# Side-chain substitutions in a minibinder against a Jannaschia PAS domain protein

The target was a PAS domain S-box-containing protein from Jannaschia.

Target sequence: MTHAQIGDGGSAGFTPRLPGTAIDAVARSTARIGLVDRDGLIATFSKRLSRDLGFDSPDDLRGLSFASLWHPADRAAVEHAFTKALRGCTQGADVDMSYVHGVERPAHVTFAPGTVGGAVLMTFDWTGPDAA

Starting binder sequence: MTIEEALRLLEEVLRERGRVSARELREAFEELDIPYSSDIVIQMAASTKGRPADEVLRRWLKRFEEDGLPVEELLQIILVVWRRARARQ

All structures and outcomes reported here are computed predictions, not laboratory measurements.

## Helix 3 and neighbouring positions

In trial 1, the binder variant D39->Q + A46->V was predicted to have impaired binding. On helix 3, D39 had formed a salt bridge with target R75 and hydrogen bonds with target S68 and Y99. Neutral glutamine kept only the bond to Y99, while V46 packed against target F55 and V100 as alanine had. The lost charge pair was a plausible cause, although neither substitution was tested alone.

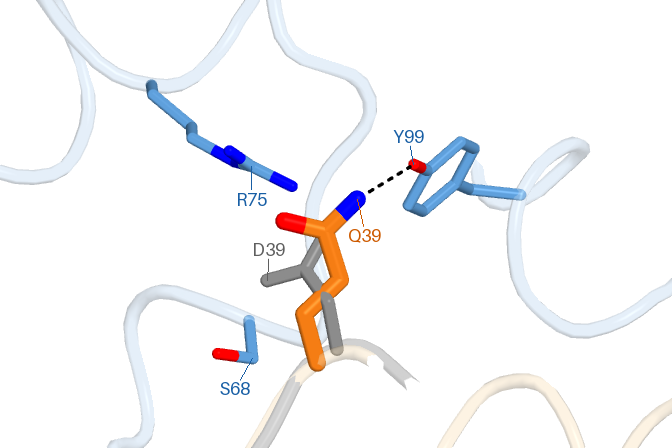
D39->Q beside target S68, R75 and Y99, with the old side chain in gray, the new one in orange and target residues in blue. Each close-up shows one of several predicted models, with close polar atoms joined by dashes; only those that persist from model to model count as bonds in the text.

Trial 2 examined E30->V + Q43->T, and the prediction was reduced binding. Position 30, on helix 2, had no stable contact in either form. Q43, on helix 3, had hydrogen-bonded to the backbone of target Y99. The shorter threonine still lay against that residue but lost the bond, suggesting that reach mattered.

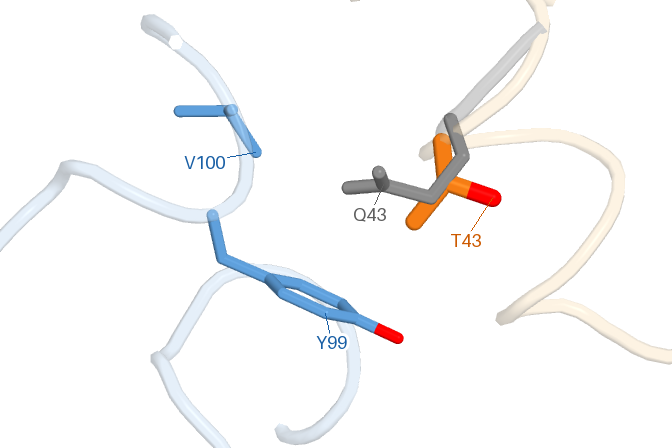
Q43->T with target Y99 and V100.

With Y36->F + S38->E in trial 3, binding was expected to be much poorer, and no reliable complex was modelled. Loop residue Y36 had only grazed target L64, whereas S38 had nestled against target L64 and S65 and hydrogen-bonded to the S65 backbone. A long, charged glutamate may have fitted badly there.

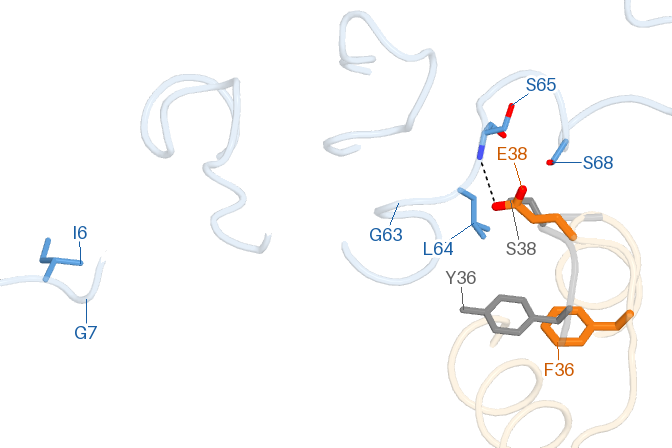
S38->E and Y36->F with target residues including L64, S65 and S68.

The Y36->F + I42->A variant of trial 4 was predicted to be severely impaired, again without a dependable binding arrangement. I42, on helix 3, had rested against target F55, L64, S68 and L69, a largely hydrophobic patch that alanine would fill poorly. Because Y36->F was shared with trial 3, however, it could have contributed to both losses.

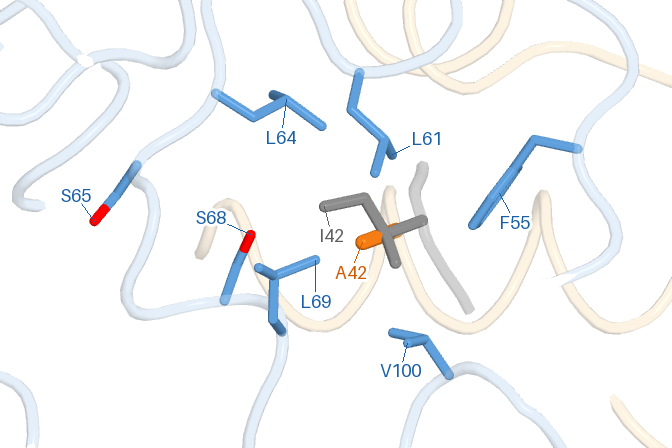
I42->A with target residues including F55, L64, S68 and L69.

## Helix 2 and the target loop around D60

Trial 5 tested A22->F + E30->R, for which the prediction was sharply reduced binding and an unresolved placement on the target. A22 had sat against target D60, hydrogen-bonding to it through the binder backbone, while E30 had made no lasting contact. An aromatic ring may have been too bulky for so close an approach.

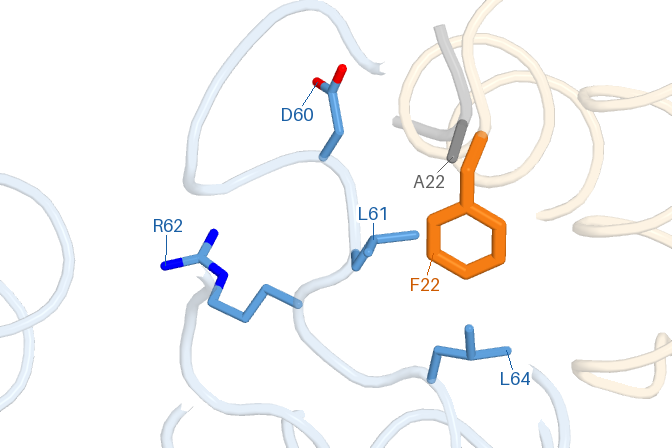
A22->F with target D60, L61, R62 and L64.

When R17->K + R23->S was made in trial 6, binding was expected to be better. R23, on helix 2, had formed a salt bridge with target D59 but also lay near the like charge of target R62. Serine gave up both, kept the backbone hydrogen bond to target D60 and added a side-chain bond to it. Position 17, on helix 1, had no stable contact before or after, so relieved repulsion and the new bond were the likelier explanation. Both substitutions were carried forward into the running best.

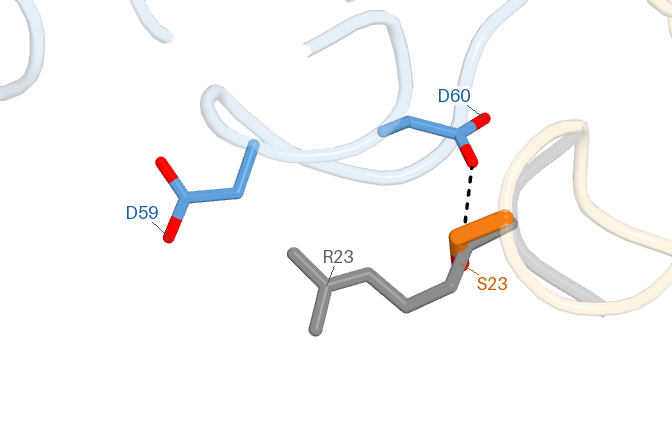
R23->S with target D59 and D60.

In trial 7, the A22->V + R63->Q variant showed impaired predicted binding. Valine packed against target F55, D60 and L61, but the backbone hydrogen bonds from binder positions 22 and 23 to D60 disappeared. On helix 4, glutamine lost the faint contact of R63 with target Y99. As in trial 5, a larger residue 22 may have disturbed the start of helix 2, outweighing the extra packing.

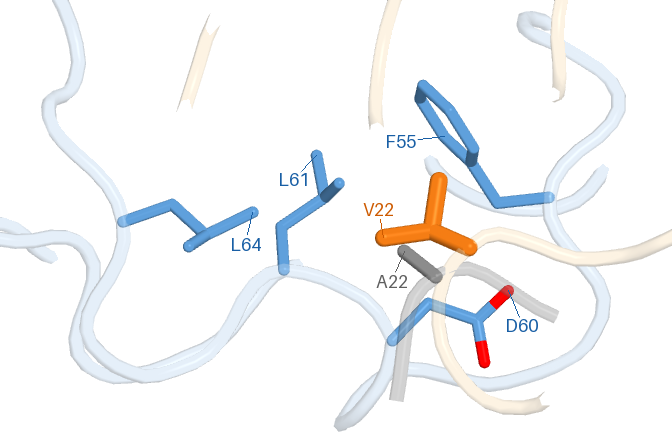
A22->V with target F55, D60, L61 and L64.

## The loops flanking the interface and the face of helix 3

Trial 8 examined R19->Q + L79->A and returned a prediction of essentially unchanged binding. In the running best, loop residue R19 formed a salt bridge with target D56 and a hydrogen bond to the backbone of target G54. Glutamine merely rested against D56, and position 79, on helix 5, stayed out of contact. The salt bridge therefore appeared dispensable, perhaps because water competes well for exposed charges.

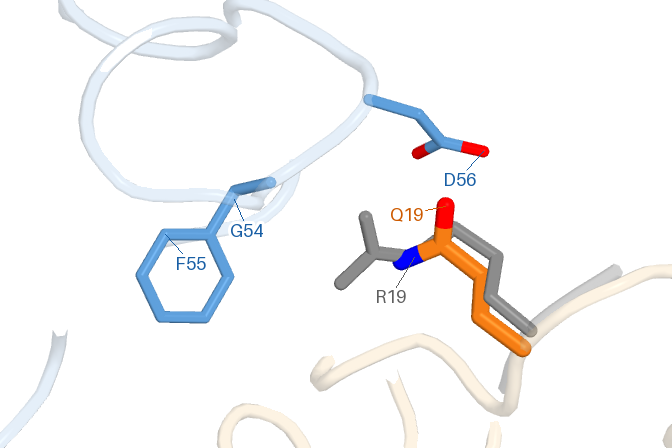
R19->Q with target G54, F55 and D56.

With R19->Q + V71->E in trial 9, binding was expected to be comparable. This time glutamine kept the hydrogen bond to target G54 but lost contact with target D56, as did binder S21. Position 71, on helix 5, did not engage the target in either form. Neither this variant nor the previous one was retained.

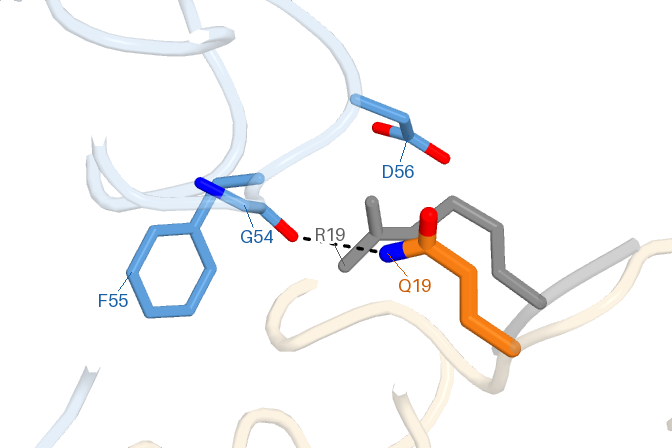
R19->Q with target G54, F55 and D56.

The R19->K + Q43->F variant of trial 10 was predicted to be strongly impaired. Lysine preserved the salt bridge with target D56, though not the bond to target G54. Phenylalanine, which has no side-chain hydrogen-bonding group, lost the bond to the target Y99 backbone and hardly met that residue. Since position 19 had tolerated glutamine, Q43->F was the more probable cause.

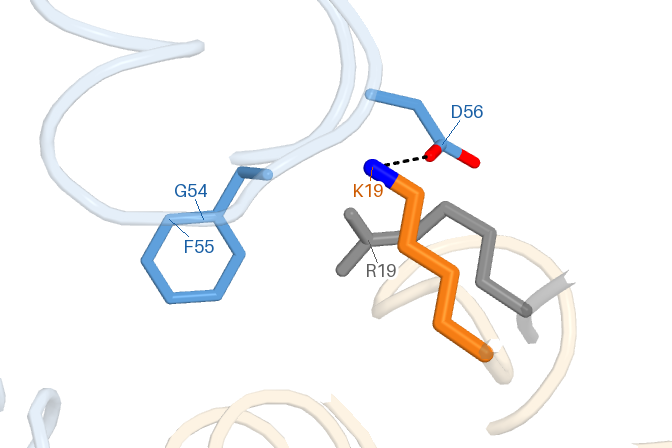
R19->K with target G54, F55 and D56.

Trial 11 tested R19->E + I42->G; the prediction was greatly reduced binding, with no trustworthy complex. Glycine removed the side chain that had packed against target L64 and S68, and it also tends to destabilize helices. Glutamate replaced the partner of target D56 with a like charge. Either could have contributed, although the result agreed with trial 4 in suggesting a need for bulk at position 42.

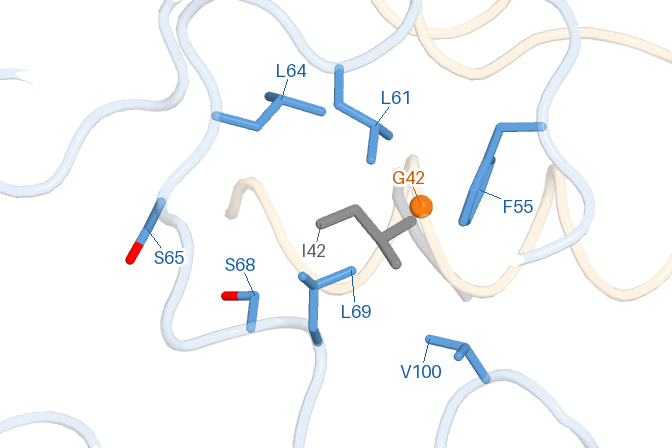
I42->G, with the variant laid onto the earlier design's pose, beside target residues including F55, L64, S68 and L69.

When S38->A + A46->L was made in trial 12, binding was expected to be far poorer. Without the serine hydroxyl, position 38 lost its hydrogen bond and packing with target S65, keeping only target L64. Leucine reached target F55 as well as V100, but binder S23 and R26 lost hydrogen bonds to target D60 and R62, respectively. The larger residue may have shifted the binder, though its effect could not be separated from that of the missing hydroxyl.

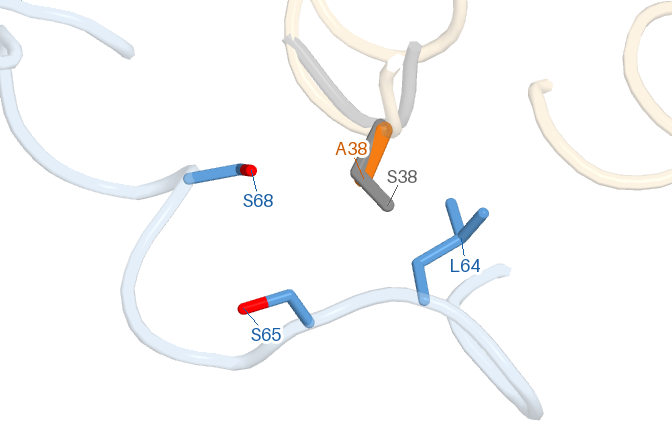
S38->A with target L64, S65 and S68.

In trial 13, predicted binding of the R19->A + S21->A variant was about unchanged, and the running best stood. A19 had no persistent contact, and A21 left target D56 and only brushed target D60. Both loop side chains gave up their contacts at little apparent cost, suggesting that they were peripheral.

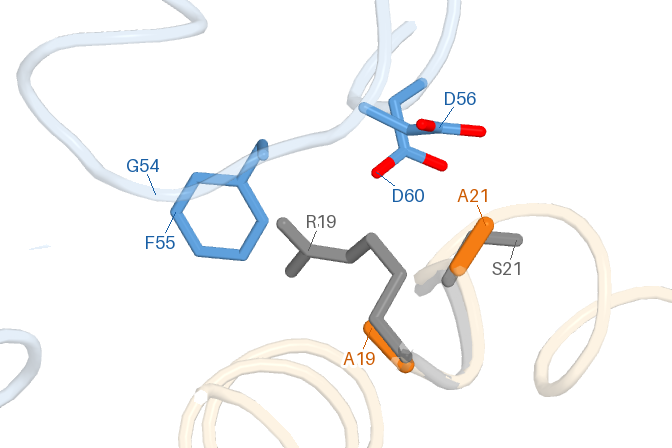
R19->A and S21->A with target G54, F55, D56 and D60.

Trial 14 examined R19->D + A46->G, and the prediction was reduced binding. Aspartate placed a negative charge near target D56, while glycine exchanged packing against target V100 for glancing contacts with target L53, F55, V100 and H101. Since simply removing the arginine had been tolerated, repulsion, the lost methyl group or both were plausible causes.

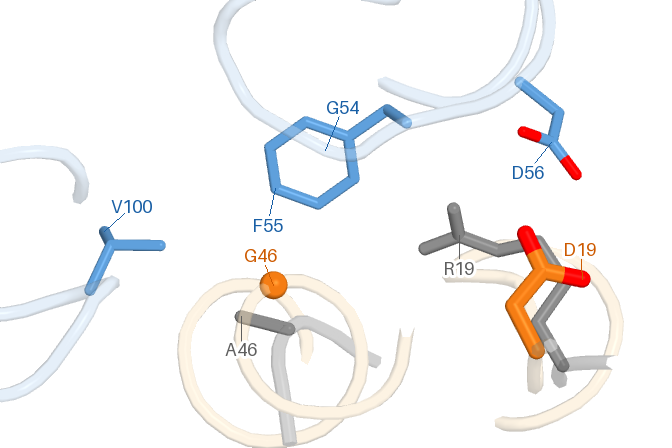
R19->D and A46->G with target G54, F55, D56 and V100.

With R19->E + Q43->V in trial 15, binding was expected to be much poorer. Glutamate lay against the like-charged target D56, and valine packed against target Y99 without bonding to its backbone. Every replacement of Q43 had now lost that bond and accompanied a predicted decline, although repulsion may have added to this one.

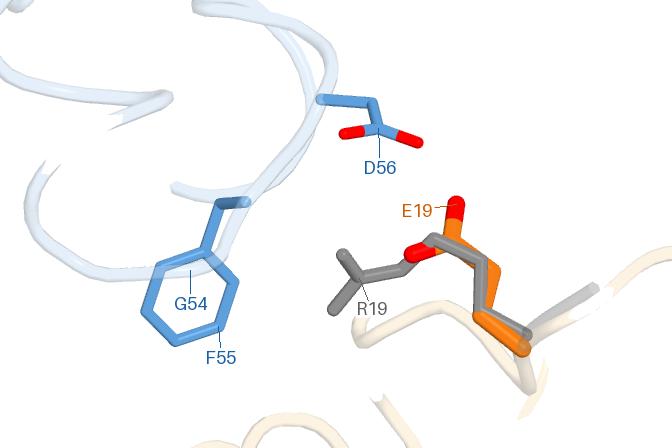
R19->E with target G54, F55 and D56.

The R19->Q + K49->R variant of trial 16 was predicted to have improved binding. K49, in the loop after helix 3, had only packed against target G54. Arginine kept that contact and hydrogen-bonded to the backbones of target L53, G54 and V100, as its broad guanidinium group is well suited to do. Q19 only skimmed the target, and binder K17 gained a salt bridge with target D56. Because R19->Q had been neutral in trials 8 and 9, the gain probably came from K49->R. This variant became the running best, with both substitutions retained.

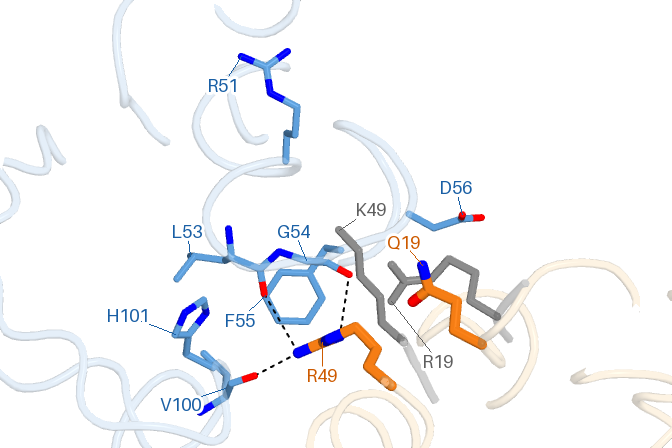
K49->R and R19->Q with target residues including L53, G54, D56 and V100.

## Helices 1, 2 and 5

Trial 17 tested L9->A + Q76->E, which was predicted to leave binding about the same and was not retained. Neither position, on helices 1 and 5 respectively, held a contact with the target before or after, consistent with the lack of effect.

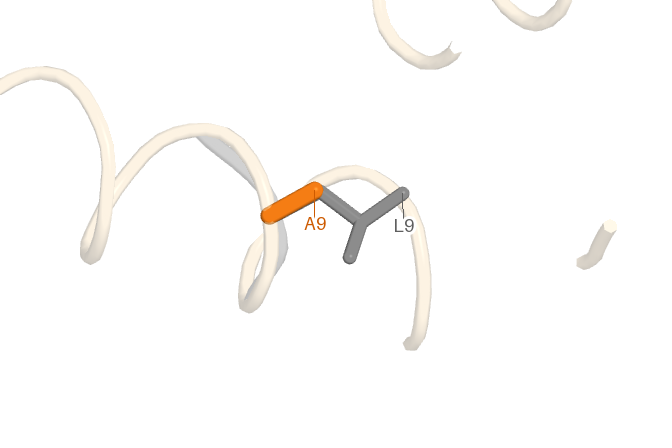
L9->A, with no target residue close enough to be drawn.

When R26->Q + V71->E was made in trial 18, binding was expected to be far poorer, and the complex could not be modelled with confidence. R26, on helix 2, had hydrogen-bonded to the backbone of target R62, which the shorter, neutral glutamine may have been unable to reach. V71->E had been tolerated in trial 9, albeit in an earlier design, making R26->Q the likelier cause.

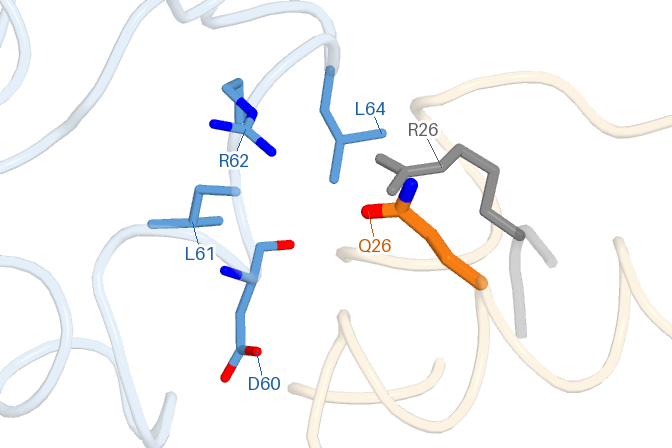
R26->Q with target D60, L61, R62 and L64.

## The resulting interface

The best design overall was that of trial 16, carrying R17->K + R19->Q + R23->S + K49->R. Its interface was modelled with confidence, and it was predicted to bind better than the starting design.

Final binder sequence: MTIEEALRLLEEVLREKGQVSASELREAFEELDIPYSSDIVIQMAASTRGRPADEVLRRWLKRFEEDGLPVEELLQIILVVWRRARARQ

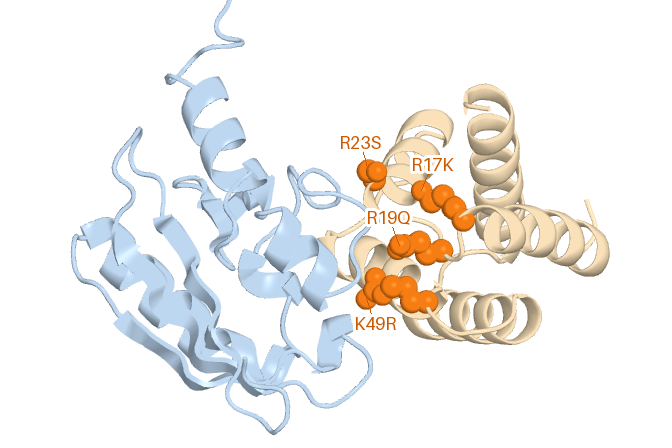
The whole final complex, with the target in pale blue, the binder in pale orange and side chains that differ from the start as orange spheres.

Since substitutions were made in pairs, the preferences at individual positions remained inferences. On helix 3, the predictions favored a small hydroxyl at binder position 38 for target S65, a carboxylate at 39 for target R75, and a substantial hydrophobic side chain at 42 against target L61, L64 and S68. They also favored glutamine at 43 for the target Y99 backbone and alanine at 46 against target V100. On helix 2, alanine at 22 and serine at 23 suited the close approach to target D60. Arginines at 26 and 49 supplied long hydrogen-bond donors for the target backbone, at R62 and at L53, G54 and V100 respectively.

Positions 19 and 21 tolerated neutral replacements, but acidic residues at 19, near target D56, appeared only in designs predicted to bind less well. The predictions also argued against enlarging residues 22, 38 or 46, truncating 42 or 46, and trading the hydrogen bonds to the target backbone for hydrophobic contact.